Designing a minibinder for a bacterial GYD domain-containing protein

The target is a bacterial GYD domain-containing protein, with this sequence: MQFVTLAKAAPGRAKDLFGGGLAHLNSLAQQHGIHIQVAMITYGGYDLVSVWSAPDQATANRFLRAVAETGLLVTDTMLAVPAESF

The binder starts as: NKYFEKVFLEEVRFQVGNAASLVDLVREKAGGSGPPTERKARGIVDHTVRKLRRLANRLRALLSAETLREFDRLIRELRAEV

Predicted structure:
């Protein structure tokens, strides 16, 4: 299953996010069997955009729960399929 | 379009599952259910329901009545969590 996440630093957490939090989030992804296909730092309404995959929804849910537990990000995650599928 | 409607319902199921998982997290961190905890849990569910209803409304012309009935069932299931 493939996903797009749009994220920004949680209030008051930008220093932590950019001061090692990104490496921690990448380690969480590895621990949960998440494959990061794209990860971009953005300058606008969001701070991080990623495309990632999980083997199933339960794995994706556990990963996103672990991300929420860090308190580093406010996220919006959506199921993604290739545009050429349509 | 059956594929389009299949993927739409997969997104709805994902969002319902994710919201339920976050409700569980909120309750777990509080060590139970009290009024402040339940307000936060309802907020998670209400936010998710609004997002999914906006999505369904934007895609209405592409969704069958059958798909919209399943959508409504999934929304009711999520609201029952709070």
């Amino acid at each position: 299953m493939q996903f797009v996440t749009l994220a920004k630093a949680a209030p008051g957490r930008a220093k932590d996010l950019f001061g090692g939090g990104l490496a921690h989030l990448n380690s969480l992804a590895q621990q949960h069997g998440i494959h990061i296909q794209v990860a971009m730092i953005t300058y606008g309404g969001y701070d991080l955009v990623s495309v990632w995959s999980a083997p199933d929804q339960a794995t994706a849910n556990r990963f996103l729960r672990a991300v929420a537990e860090t308190g580093l990000l406010v996220t919006d995650t959506m199921l993604a399929v290739p545009a050429e599928s349509f | 379009n059956k594929y389009f409607e299949k993927v739409f319902l997969e997104e709805v199921r994902f969002q319902v599952g994710n919201a339920a998982s976050l409700v569980d997290l909120v309750r777990e961190k509080a060590g139970g259910s009290g009024p402040p905890t339940e307000r936060k849990a309802r907020g998670i569910v209400d936010h998710t329901v609004r997002k999914l209803r906006r999505l369904a409304n934007r895609l209405r012309a592409l969704l069958s009545a059958e798909t919209l009935r399943e959508f409504d069932r999934l929304i009711r299931e999520l609201r029952a969590e709070v």

Every structure and every effect on binding described here is a computational prediction, not a measurement.

What happens when the starting binder takes Y3R and F4V? The pair is predicted to strengthen binding. Both positions, early in the binder's first helix, keep their contacts with the target: R3 with S85 and F86, and V4 with F86. Arginine also hydrogen-bonds to the side chain and backbone of S85, and binder L25 gains contact with target A68. The new bonds may explain the gain, though neither replacement is tested alone. This mutant becomes the parent, the design on which further replacements are made.

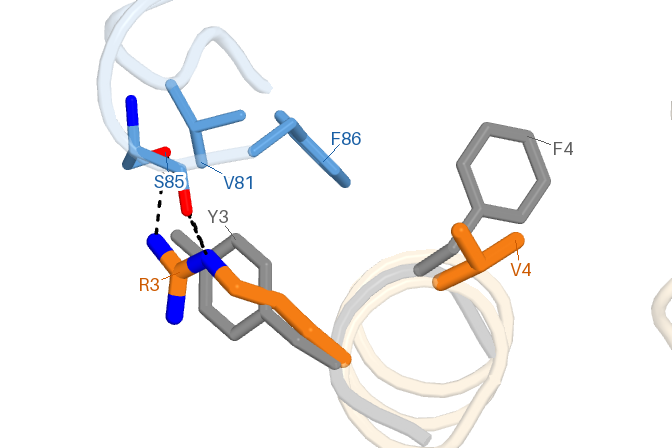
Y3R and F4V beside target V81, S85 and F86, with old side chains in gray, new ones in orange and target residues in blue. These views use one predicted model apiece and draw its polar contacts as dashes; a bond that most other predictions lack is treated as absent in the text.

How do E11M and K51R affect the parent? Predicted affinity is far lower, and the parent stays. Its E11 hydrogen-bonds to the backbone of target L79, while K51, on the second helix, forms a salt bridge with target D76. The mutant cannot be placed reliably on the target. Arginine keeps the positive charge, whereas methionine lacks glutamate's bonding oxygens, so E11M seems the likelier cause.

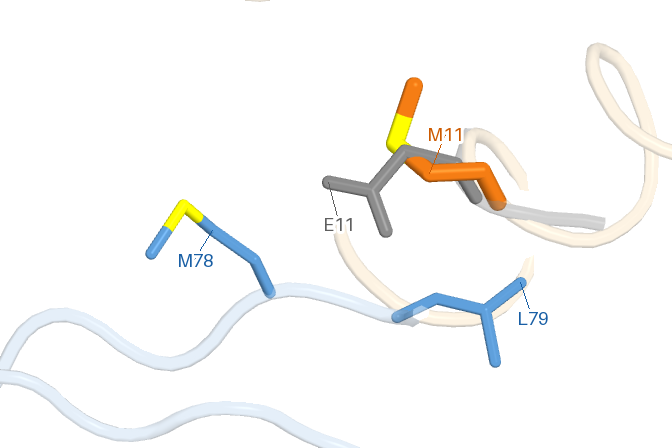
E11M beside target M78 and L79.

What about F14V with L25K? These are predicted to weaken binding greatly and are dropped. In the parent, F14 nestles against target F3, Q57, L64 and T77, and L25 lies against target R65, A68 and E69. No dependable arrangement emerges for the mutant, but valine probably leaves much of the ring's space empty, and lysine may be repelled by R65.

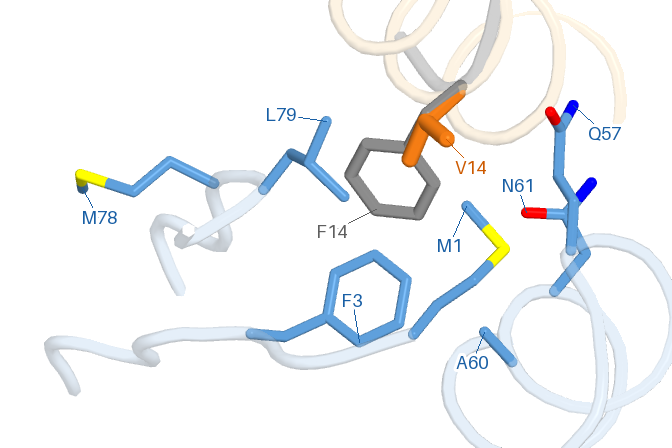
F14V, laid onto the parent's pose, near target F3, Q57, N61 and M78.

What do N18L and K29Q do? They raise predicted affinity, and both are carried forward. Midway along the first helix, N18 only grazes target N61 and L64, whereas L18 rests against L64. Binder G17 and S21 also gain hydrogen bonds to N61. Position 29 just brushes target E69 either way, so the nonpolar contact between the leucines is the more plausible source of the gain.

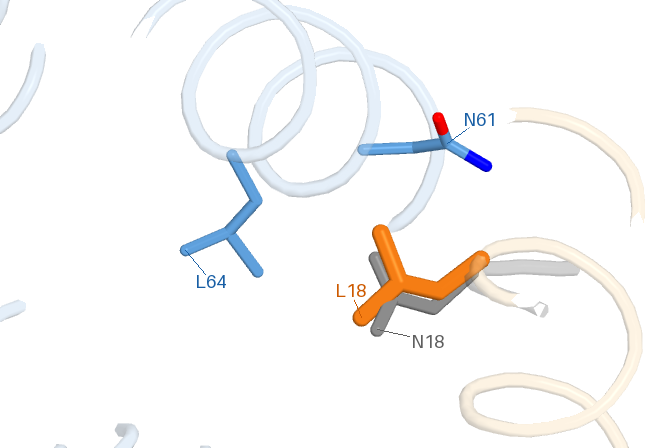
N18L beside target N61 and L64.

How does the binder fare with K6E and E28Q? Predicted affinity is higher, making this the new parent. Position 6 has no lasting target contact before or after, and position 28 trades a salt bridge with target R65 for a hydrogen bond. R65 meanwhile gains a salt bridge with binder D24 and a hydrogen bond with binder S21, and binder V7 reaches target F86. Sharing R65 among several partners may outweigh the lost bridge.

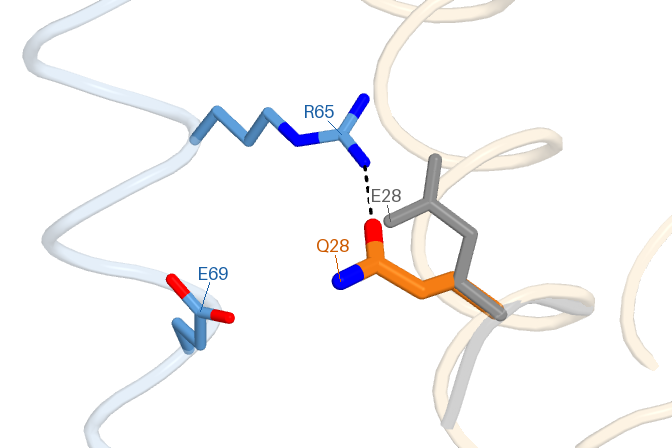
E28Q beside target R65 and E69.

What follows from V7Y and Q15Y? Binding is predicted to weaken sharply, so neither is kept. The parent's V7 sits against target V81 and F86, and its Q15 hydrogen-bonds to the backbone of target T77. Tyrosine may be too bulky at either site, but the mutant's position is too uncertain to tell.

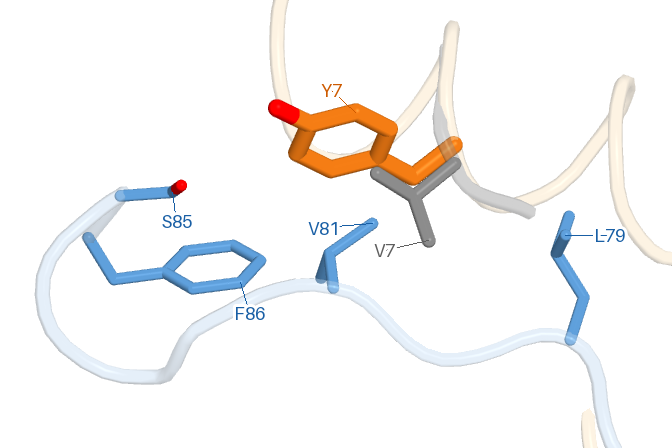
V7Y beside target L79, V81, S85 and F86.

And L18R together with D24E? Predicted affinity falls far below that of the parent, which stands. E24 preserves the salt bridge with target R65. R18, however, gives up target L64 for a hydrogen bond to target T75, and binder G17 and S21 lose their bonds to target N61. A long, charged side chain appears to be a poor substitute for leucine at this nonpolar spot.

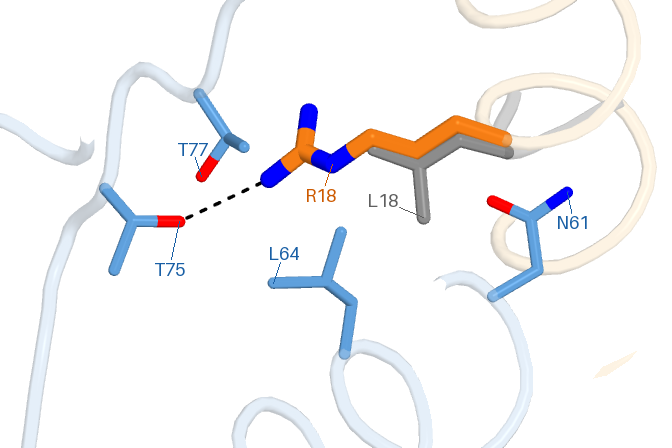
L18R beside target N61, L64, T75 and T77.

What is the effect of F14H and L25M? The pair is predicted to weaken binding greatly and is set aside. M25 touches the same target residues as leucine does. H14 loses target L64 and hydrogen-bonds to target N61, which no longer bonds to binder G17 or S21. The smaller, polar ring may both reduce nonpolar packing and compete for N61.

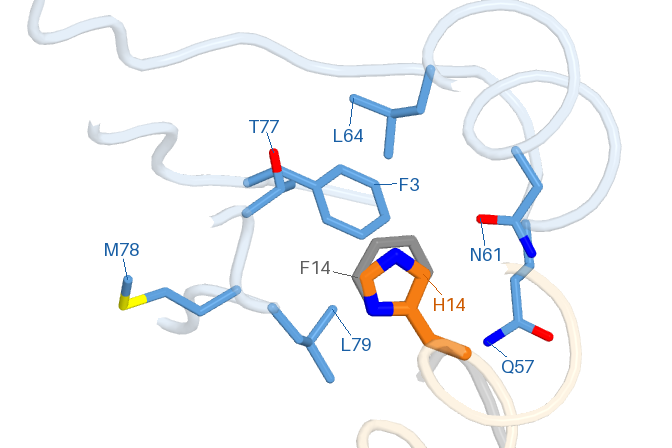
F14H among target F3, Q57, N61, L64 and T77.

What if the parent takes R3Y and V26P? Predicted affinity is much lower, and the parent is retained. Y3 still touches target F86 but lacks arginine's hydrogen bond to target S85. Binder V7 loses F86, and binder G17 and S21 lose their bonds to target N61. Position 26 has no stable contact in either design, but proline may distort the helix that carries most of the interface.

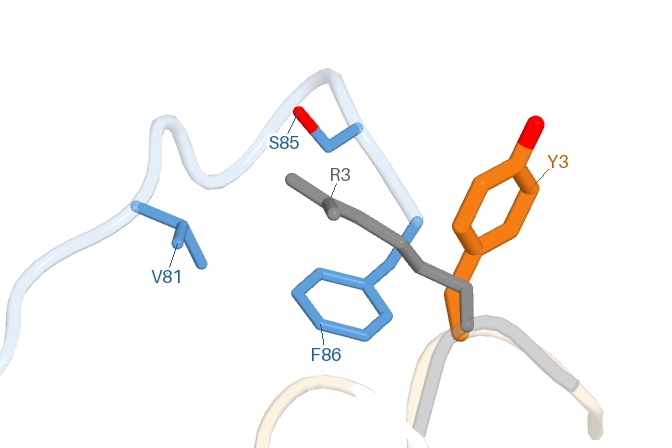
R3Y beside target V81, S85 and F86.

How does R3Y do alongside L18D? This mutant is predicted to bind far more weakly and is discarded. Y3 touches target S85 and F86 without a hydrogen bond, and D18 only skims target N61 and L64. Binder V7 again loses F86, and the bonds from binder G17 and S21 to N61 disappear. A charge beside L64 is probably costly, though its share cannot be separated from that of R3Y.

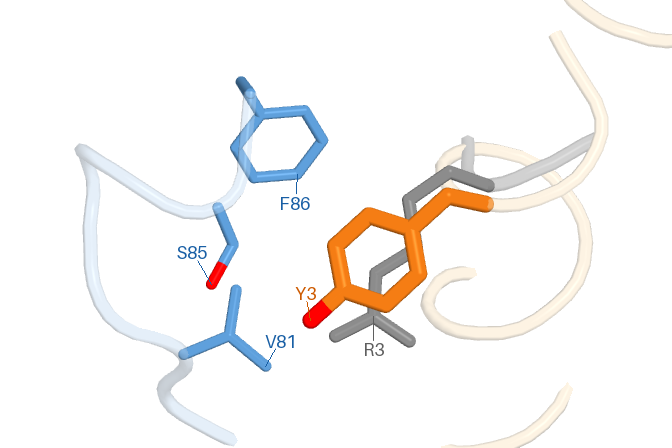
R3Y with target V81, S85 and F86 nearby.

What comes of E11R and Q29E? Predicted affinity drops steeply, leaving the parent in place. R11 still lies against target L79 but no longer bonds to its backbone, while position 29 remains at the fringe of target E69. Glutamate can accept a hydrogen bond from a backbone NH and arginine's side chain cannot, which may explain the drop. E29 could also be repelled by E69.

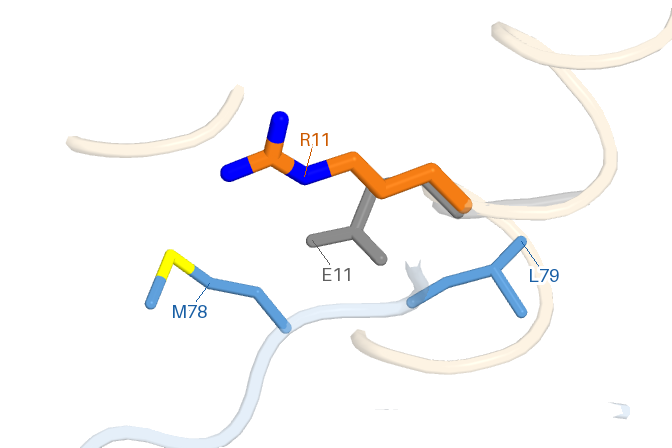
E11R beside target M78 and L79.

Where do E11D and L25V leave the design? They are predicted to weaken binding and are not adopted. D11 touches target L79 but loses the backbone bond, and V25 keeps target R65 and E69 but loses A68. Each retains its chemical character in a shorter side chain, suggesting that reach matters. A new bond from binder Q29 to the backbone of E69 apparently does not compensate.

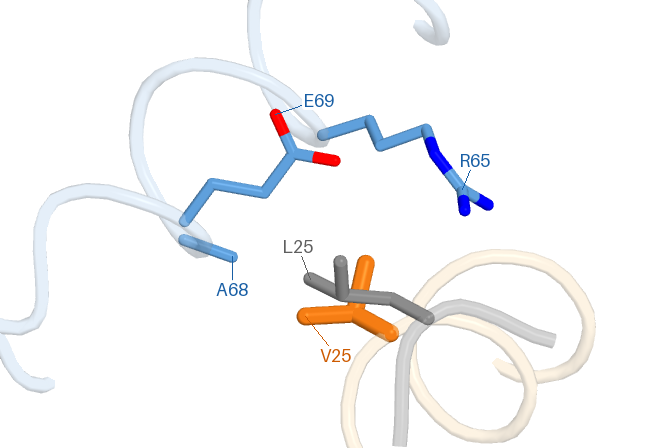
L25V beside target R65, A68 and E69.

What happens with Q15Y and L25D? Predicted affinity is far lower, so the parent remains. The mutant has no trustworthy placement from which to read contacts. Tyrosine may forfeit Q15's bond to the backbone of target T77, and aspartate would put a negative charge where leucine meets target A68 and the acidic E69.

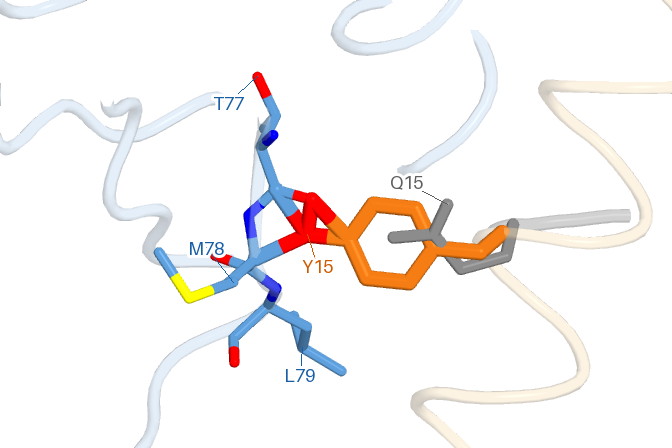
Q15Y beside target T77, M78 and L79.

How do R13E and L25F compare with the parent? They are predicted to weaken binding greatly, and neither is retained. R13 hardly meets target Q57, whereas E13 bonds to it through its own backbone, and binder E11 gains target M78. F25 keeps target R65 and E69 but loses A68, and binder S21 loses a hydrogen bond to R65. The rigid ring may fit this patch poorly, though the charge reversal at 13 could also contribute.

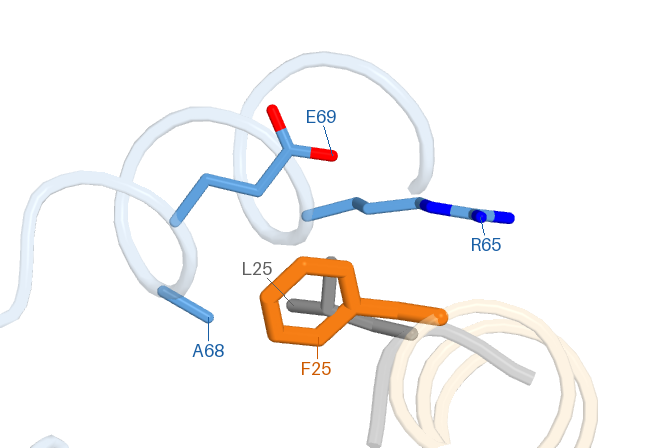
L25F beside target R65, A68 and E69.

What about E11L with L18T? Predicted affinity is much lower, and the parent is unchanged. The modelled complex is too uncertain to show new contacts. Leucine cannot reproduce E11's side-chain bond to the backbone of target L79, and threonine would presumably cover target L64 less well than L18 does.

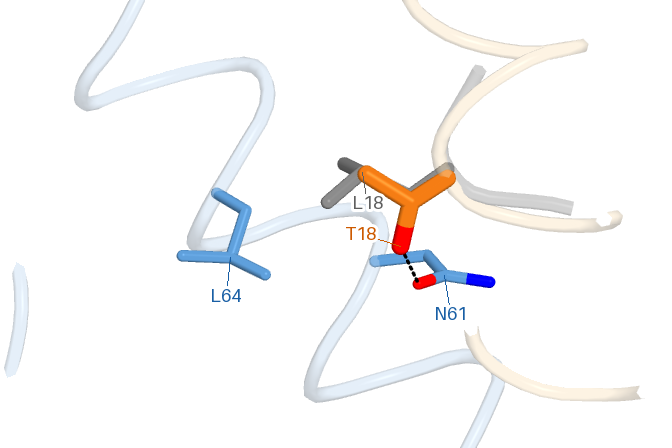
L18T beside target N61 and L64.

What do E10R and K51F bring? Binding is predicted to weaken, so both are left behind. Position 10 exchanges a backbone hydrogen bond to target Q57 for contact with target L79. F51 loses lysine's salt bridge with target D76 and finds no steady partner, a plausible reason for the decline.

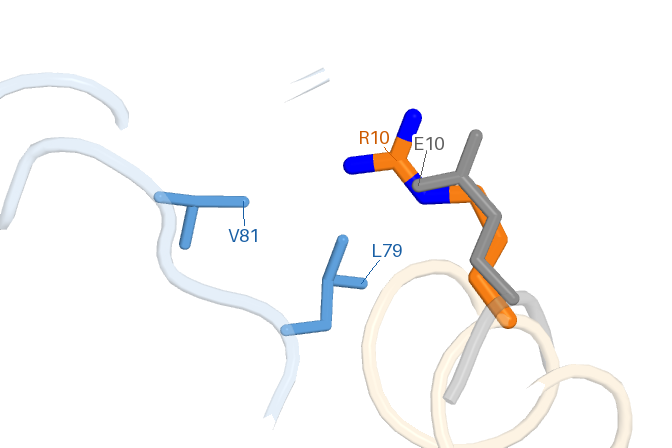
E10R beside target L79 and V81.

How does the parent respond to E10N and R13H? Predicted affinity is essentially unchanged, and the parent is kept. N10 loses the backbone bond to target Q57 and only brushes Q57 and L79, while H13, like arginine, scarcely reaches Q57. Binder E11 and F14 gain contact with target M78. Either the lost bond matters little or these contacts offset it.

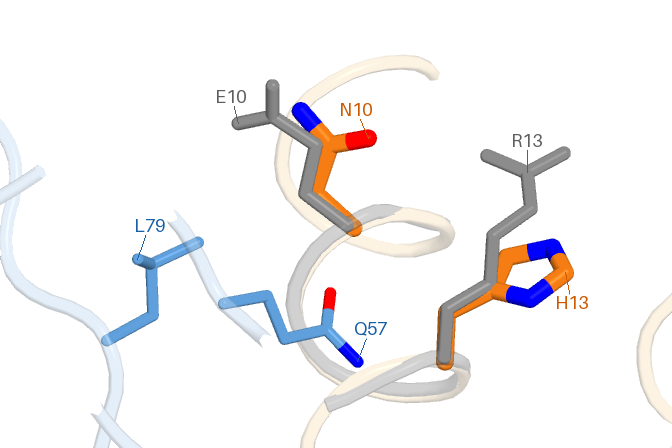
E10N and R13H beside target Q57 and L79.

Which design is best overall? It is the one carrying Y3R, F4V, K6E, N18L, E28Q and K29Q. Its predicted affinity is far higher than the starting binder's, and its interface is modelled with moderate confidence.

Its sequence is: NKRVEEVFLEEVRFQVGLAASLVDLVRQQAGGSGPPTERKARGIVDHTVRKLRRLANRLRALLSAETLREFDRLIRELRAEV

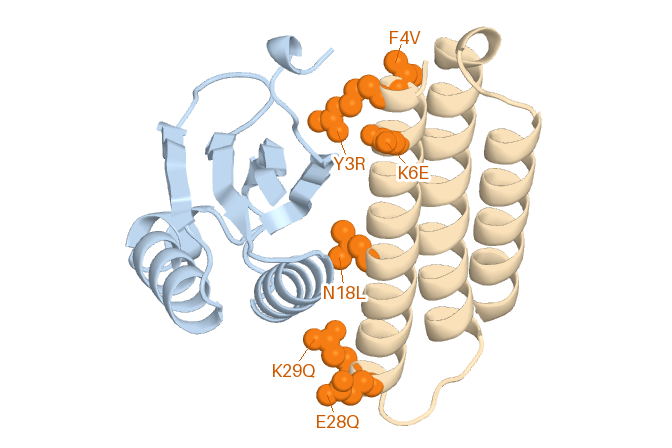
The whole final complex, with the target in pale blue, the binder in pale orange and side chains that differ from the start as orange spheres.

What does this target want from a binder? Replacements always come in pairs here, so preferences at single positions are inferences. The predictions favor a helix with well-fitted nonpolar side chains: phenylalanine at 14 and leucine at 18 against target L64, leucine at 25 against target A68, and compact valines at 4 and 7 by target F86.

Around these, they favor binder E11 and Q15 bonding to the target backbone at L79 and T77, and binder R3 bonding to target S85. Binder G17 and S21 engage target N61, binder S21, D24 and Q28 share target R65, and binder K51 pairs with target D76. Binder positions 10 and 13 tolerate at least mild polar changes. The predictions argue against polar or charged residues at 18, smaller ones at 14, tyrosine at 7 or 15, proline within the first helix, and departures from E11 or L25, even chemically similar ones.